# Reading the interface of a minibinder for a PC4/YdbC family protein

The binder covers a surface formed by the target's N-terminal stretch and nearby strands and loops, where aromatic side chains lie alongside lysines and arginines. The target is a bacterial single-stranded DNA-binding protein of the PC4/YdbC family, and the binder is a 92-residue miniprotein.

Target sequence: MAKDFEYEILEQLGEFSNNGRGMVKEVNVISWNGADGKVDIRNWKEDHSRMGKGISLTHAEARKLRDLLNDIDLGSDDESSEDEEI

Starting binder: SIDEVIEIIALNINTRNFEREFAKVGYRMVRAVEDGQEVFYVFLPDGTRLRVYLEDENYIVLDDGRVIADVFQLNDDRAIAKVDGRLFQYDL

The predicted pose of the binder on its target:
């Protein structure tokens, strides 16, 4: 019942948590089995040799998540300017 | 076969009912503690003995001290096994 599986990290967006044991939470854009890239949030070994459990989002889902998170009082200073920040 | 061991671990990664599932195919599982870490061994009829332990979110499978597979859950619906540099998916 094993099926081939492939992935490619198309873009590394950054890490936002480190568990102190060599695993980090990252945001990336990943192509799963040759599909169009999706925004991906998951734990990884720092060298990317191992994946943890995570969630994949279409770009539309990622935009909605961004907007939802911006509505929470997290102490963000982010203005609504889109921008590539300077 | 070693492939069957990997498949059983992957398909049962959520329930962790490994001993019961191995028994269904005639493989014997024995639990042990090594260096304060819980591990288990799977004995195949051909004499192969595999050692398995959980590190972080991955089950590491060893044959004679050599890592031969790394099995983990990708998401709620899928487990992955990395075997000899290749990735295989299993539907949960």
């Amino acid at each position: 019942m094993a099926k081939d599986f492939e992935y490619e990290i198309l873009e590394q967006l950054g890490e936002f948590s480190n568990n102190g044991r060599g695993m980090v939470k990252e945001v990336n854009v990943i192509s799963w089995n040759g599909a169009d890239g999706k925004v991906d949030i998951r734990n990884w070994k720092e060298d990317h040799s191992r994946m943890g459990k995570g969630i994949s989002l279409t770009h539309a889902e990622a935009r909605k998540l961004r907007d939802l998170l911006n509505d929470i009082d997290l102490g963000s200073d982010d203005e609504s300017s889109e921008d590539e920040e300077i | 076969s070693i492939d069957e061991v990997i498949e059983i671990i992957a398909l049962n990664i959520n329930t962790r009912n490994f001993e019961r599932e191995f028994a269904k195919v005639g493989y014997r599982m024995v639990r042990a503690v090594e260096d304060g870490q819980e591990v288990f061994y799977v004995f195949l009829p051909d004499g192969t003995r595999l050692r398995v332990y959980l590190e972080d979110e991955n089950y590491i499978v060893l044959d004679d001290g050599r890592v031969i597979a790394d099995v983990f859950q990708l998401n709620d619906d899928r487990a992955i096994a990395k075997v000899d540099g290749r990735l295989f998916q299993y539907d949960l």

All structures and binding outcomes here are computed predictions, and none has been measured. Each variant makes one or more swaps in the template, meaning the best binder so far, and is compared with it.

## The strand beside the target's N-terminus

Problem: Binder Gln89, in strand 7, pairs its backbone with target Lys3, rests against Lys3 and Phe5, and hydrogen-bonds to the backbone of Asp4. What does Q89Y do?

Solution: It underperforms in silico, and the variant cannot be placed on the target with confidence. A rigid ring may be a poor substitute for a flexible amide, but there are no reliable contacts to check.

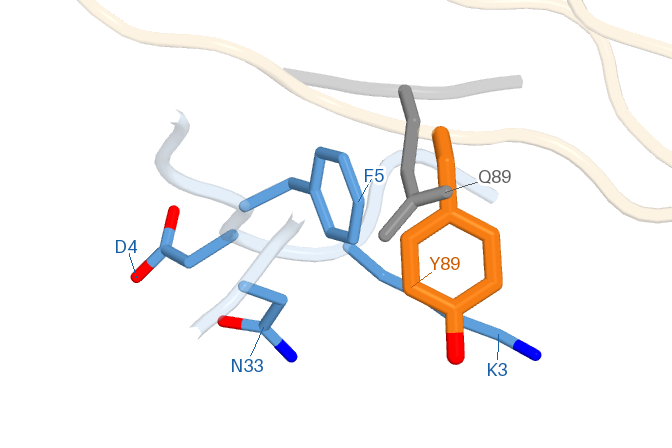
Q89Y is shown near target Lys3, Asp4, Phe5 and Asn33, with the old side chain gray, the new one orange and target residues blue. Dashes in these pictures mark polar contacts in a single prediction; a bond that most other predictions lack is treated as absent in the text.

Problem: Next door, binder Phe88 lies against target Ala2. How does F88Y compare?

Solution: The swap is predicted to be neutral, so Phe88 stays. Tyrosine keeps Ala2 and also reaches target Lys3, apparently to little effect.

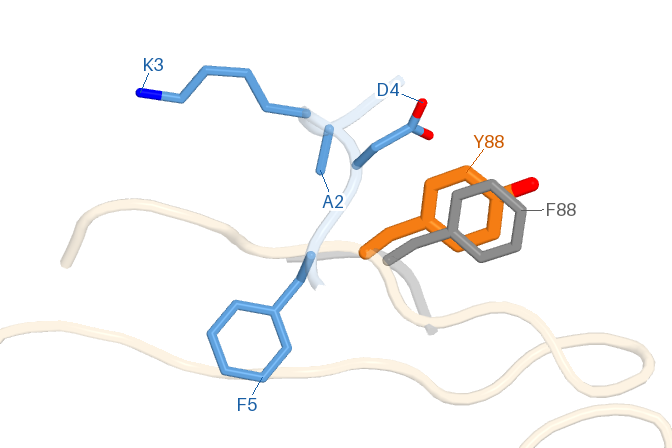
F88Y is shown beside target Ala2, Lys3, Asp4 and Phe5.

## The target's basic loop

Problem: Binder Asn58, in strand 4, only grazes target Arg50 and Met51. What follows from N58H?

Solution: Predicted binding is stronger, and this variant becomes the template. Histidine settles against Arg50 and hydrogen-bonds to the Met51 backbone, probably because its polar ring offers more surface than an amide. Elsewhere, binder Phe88 gains contact with target Lys3, while binder Asp70 loses its salt bridge to Arg50.

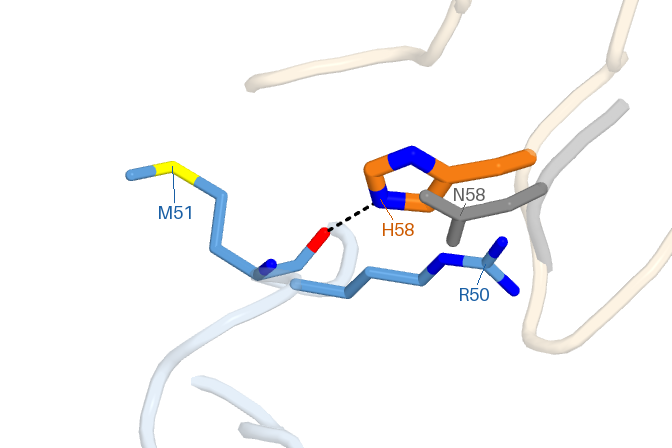
N58H is shown with target Arg50 and Met51.

Problem: Asp76, in a binder loop, forms a salt bridge with target Lys53. Does the extra length of D76E matter?

Solution: The variant scores level with the template and is set aside. Glutamate makes only glancing contact with Lys53, which suggests that this bridge contributes little.

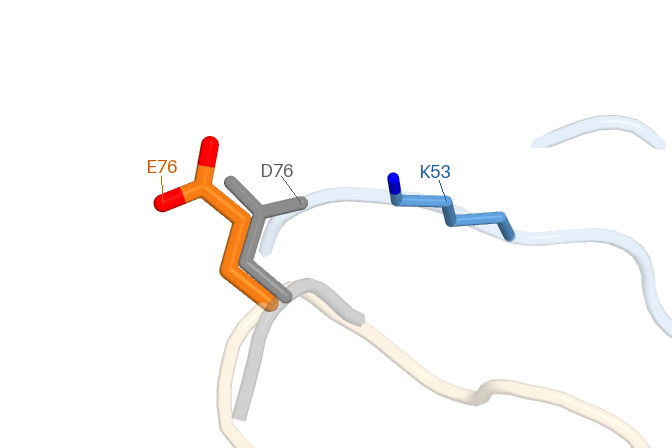
D76E is shown near target Lys53.

Problem: Binder loop residue Asp56 now touches target Met23 and forms salt bridges with Lys45 and Arg50, while binder His58 holds Arg50 and the Met51 backbone. What happens with D56E and H58E together?

Solution: The pair scores far below the template, with no trustworthy binding arrangement. Extra negative charge evidently does not guarantee a fit to a basic loop, although the blame cannot be assigned to either swap alone.

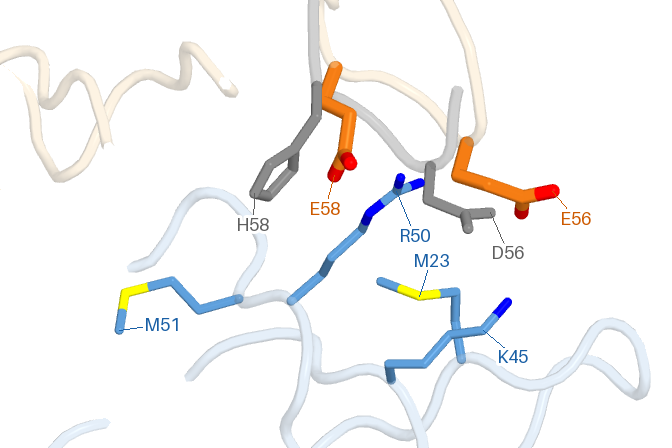
D56E and H58E are shown near target Met23, Lys45, Arg50 and Met51, with the variant laid onto the earlier design's pose.

## The aromatic patch

Problem: Binder Leu74, in strand 5, sits against target Phe5 and Trp32, and its backbone hydrogen-bonds to Arg42 and Gly54. How does L74K fare?

Solution: It is predicted to diminish binding. Lysine retains those contacts, though binder Gln89 loses its packing with target Lys3 and its bond to Asp4. A positive charge close to target Arg42 may be the difficulty.

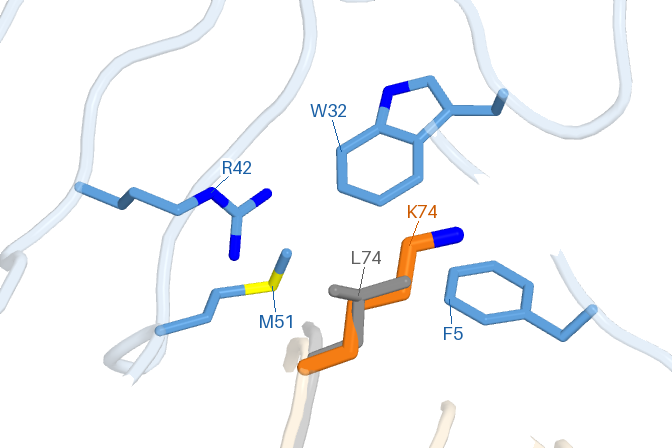
L74K is shown among target Phe5, Trp32, Arg42 and Met51.

Problem: In strand 7, binder Leu87 pairs its backbone with target Phe5 and nestles against Phe5 and Tyr7. What is the effect of L87F?

Solution: Predicted binding is weaker. Phenylalanine touches the same partners, so the contacts do not explain the drop. Its flat ring may fit this spot less well than a branched side chain.

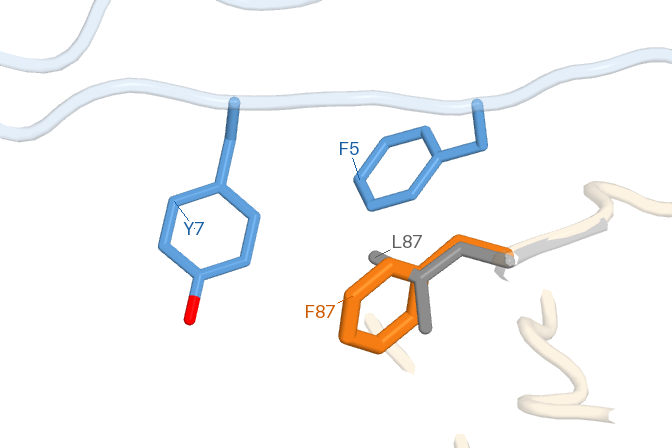
L87F is shown against target Phe5 and Tyr7.

## Around Arg50 and along the N-terminal stretch

Problem: Binder Asp70, in strand 5, now scarcely reaches target Arg50, and binder Phe88 touches target Ala2 and Lys3. What comes of combining D70E and F88Y?

Solution: The variant outperforms the template in silico, and both swaps carry forward. Glu70 forms a salt bridge with Arg50, while Tyr88 touches only Ala2. Binder Asp56 gains packing with Arg50 as binder Glu55 loses it, and binder Glu57 meets target Gly52. Glutamate's longer reach is a plausible cause, since F88Y was neutral earlier, but D70E is never tested alone.

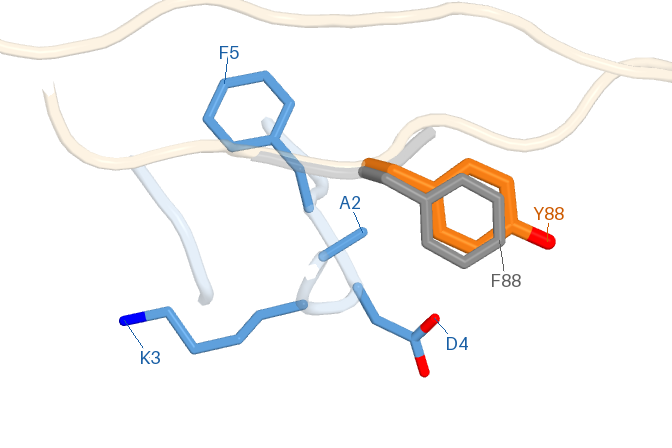
F88Y is shown with target Ala2, Lys3, Asp4 and Phe5.

Problem: Binder Phe72, in strand 5, leans on target Met51. What does F72M change?

Solution: Predicted binding is essentially unchanged, and Phe72 remains. Methionine keeps Met51 and adds target Gly52, so an aromatic ring seems unnecessary here.

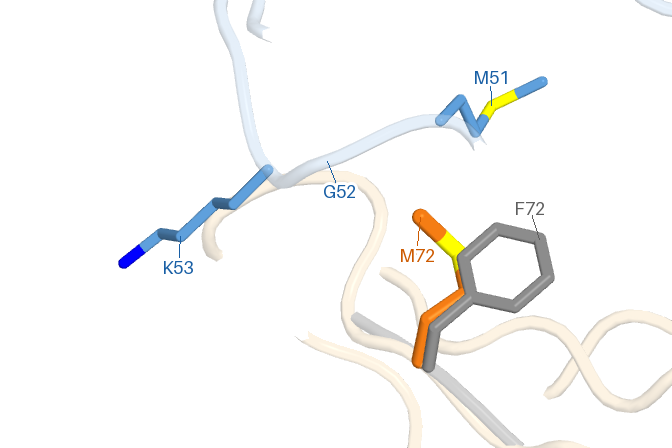
F72M is shown beside target Met51, Gly52 and Lys53.

Problem: Binder Glu55, in strand 3, forms a salt bridge with target Arg50. Binder Gln89 still engages target Lys3, Phe5 and the Asp4 backbone. How do E55D and Q89K perform together?

Solution: They are predicted to be strongly deleterious. Asp55 keeps the bridge, but binder Asp56 no longer lies against Arg50. Lys89 retains Lys3 and Phe5 and loses the bond to Asp4. Placing a positive charge beside Lys3 could be costly, as could shortening residue 55, and the two effects cannot be separated.

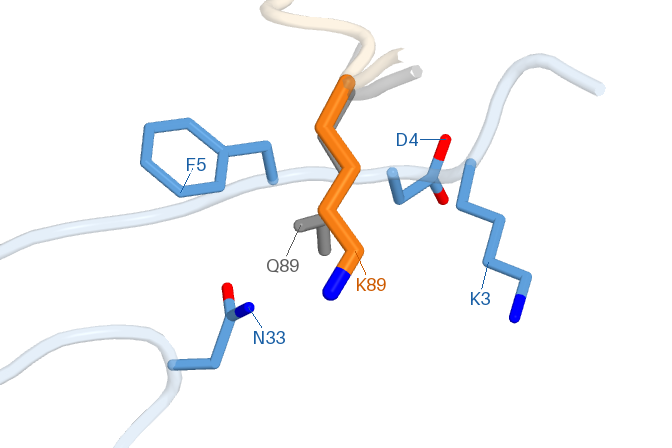
Q89K is shown near target Lys3, Asp4, Phe5 and Asn33.

Problem: Binder Phe72 still rests on target Met51. How does the larger ring of F72W compare?

Solution: It scores about even with the template and is not adopted. Tryptophan keeps Met51, and binder Glu57 picks up target Met23. Taken with F72M, this suggests that several hydrophobic shapes serve equally well.

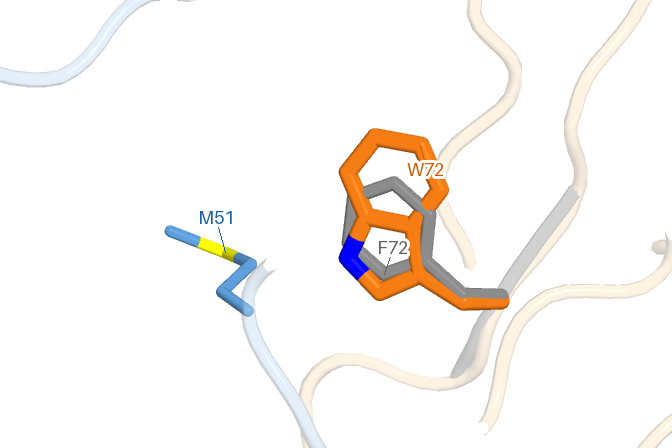
F72W is shown next to target Met51.

Problem: Binder Asp56 is tucked against target Met23, Lys45 and Arg50, with salt bridges to the latter two. What happens when D56N removes the charge but keeps the shape?

Solution: The variant underperforms in silico. Asparagine still touches Met23 and hydrogen-bonds to Arg50, and binder Glu57 also reaches Met23, but the salt bridges are gone. A neutral hydrogen bond seems an inadequate replacement.

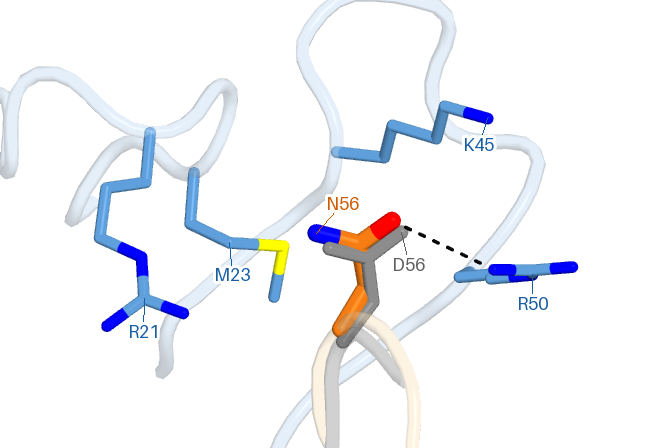
D56N is shown among target Arg21, Met23, Lys45 and Arg50.

Problem: Binder Asp56 has a nonpolar neighbor in target Met23, as well as its charged partners Lys45 and Arg50. What does D56M do?

Solution: It scores below the template. Methionine lies against Met23 and Lys45, and the backbone of binder Glu55 gains a hydrogen bond to Arg50. Both uncharged replacements forfeit the salt bridges, which points to the value of aspartate's charge.

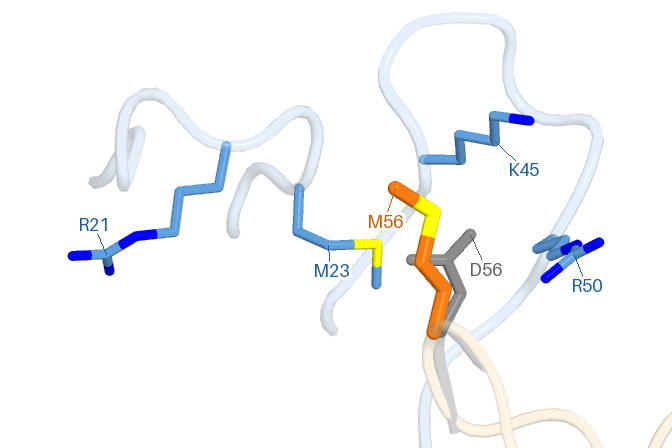
D56M is shown among target Arg21, Met23, Lys45 and Arg50.

## The surroundings of target Phe5

Problem: Binder Leu74 still contacts target Phe5 and Trp32, with backbone bonds to Arg42 and Gly54. What is the result of L74Q?

Solution: The swap is predicted to boost binding and enters the template. Glutamine keeps the same contacts. Binder Arg78 now rests on Phe5, and binder Gln89 trades its bond to the target's Asp4 backbone for one to Asn33. The gain may come from these neighboring adjustments. Unlike lysine, glutamine also brings polarity without a positive charge near Arg42.

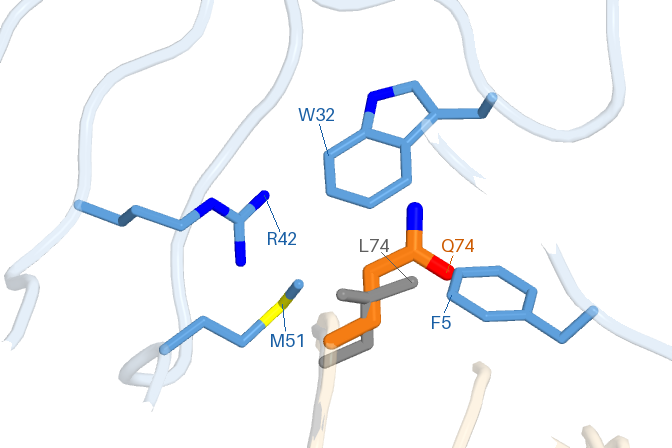
L74Q is shown among target Phe5, Trp32, Arg42 and Met51.

Problem: Binder Leu87 remains backbone-paired with target Phe5 and in contact with Phe5 and Tyr7. How does L87N fare?

Solution: Predicted binding is weaker. Asparagine preserves the pairing and the Phe5 contact but loses Tyr7. Since phenylalanine also underperformed, the site probably suits both the shape and the nonpolar character of leucine.

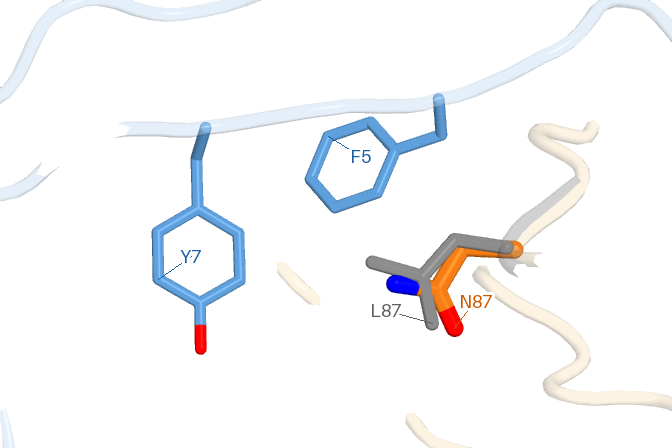
L87N is shown beside target Phe5 and Tyr7.

Problem: Binder Gln89 now hydrogen-bonds to target Asn33, while pairing with Lys3 and touching Lys3 and Phe5. What does Q89Y do in this setting?

Solution: It is predicted to be deleterious. Tyrosine keeps the pairing and lies along Lys3, Asp4 and Phe5, but the Asn33 bond disappears and binder Arg78 leaves Phe5. Binder Tyr88 and Asp91 gain contacts with target Lys3, and binder Tyr90 with target Met1, without making up the difference. Both tests of this swap suggest that the amide fits better than the ring.

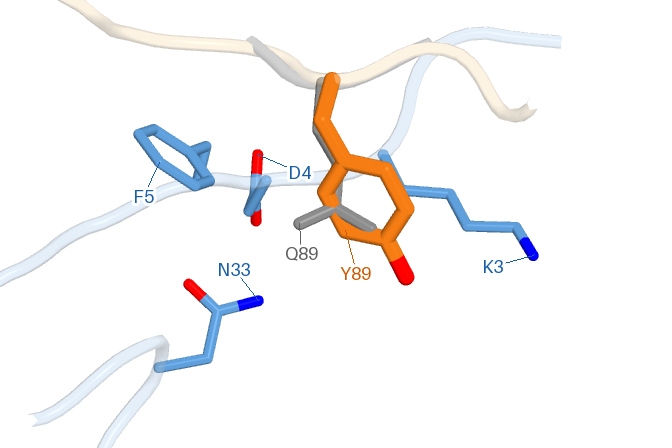
Q89Y is shown with target Lys3, Asp4, Phe5 and Asn33.

## What this target wants from a binder

The best design carries N58H, D70E, L74Q and F88Y. It scores far above the starting binder, and its interface is predicted with confidence.

Final binder: SIDEVIEIIALNINTRNFEREFAKVGYRMVRAVEDGQEVFYVFLPDGTRLRVYLEDEHYIVLDDGRVIAEVFQQNDDRAIAKVDGRLYQYDL

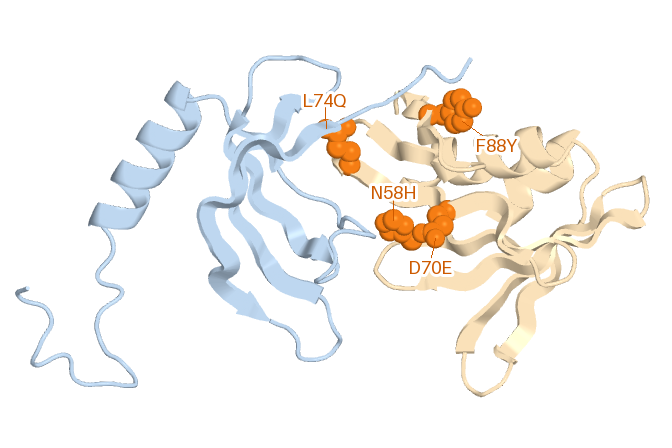
The final complex is shown with the target pale blue, the binder pale orange and side chains that differ from the start as orange spheres.

At the target's basic loop, the predictions favor well-placed acids. Binder Asp56 bridges target Lys45 and Arg50, and binder Glu55 and Glu70 also engage Arg50, though neither is tested alone. Histidine at binder position 58 adds packing against Arg50 and a bond to the Met51 backbone. Position 72 accepts phenylalanine, methionine or tryptophan, and position 76 either acid.

Along the target's N-terminus and aromatic patch, the predictions favor a backbone-paired strand with leucine at binder position 87 and glutamine at 89, supported by an uncharged glutamine at 74. Position 88 takes phenylalanine or tyrosine.

The predictions weigh against removing the charge at binder position 56, lysine at 74, phenylalanine or asparagine at 87, and tyrosine at 89. The largest predicted losses come from D56E with H58E and from E55D with Q89K, so both combinations are best avoided.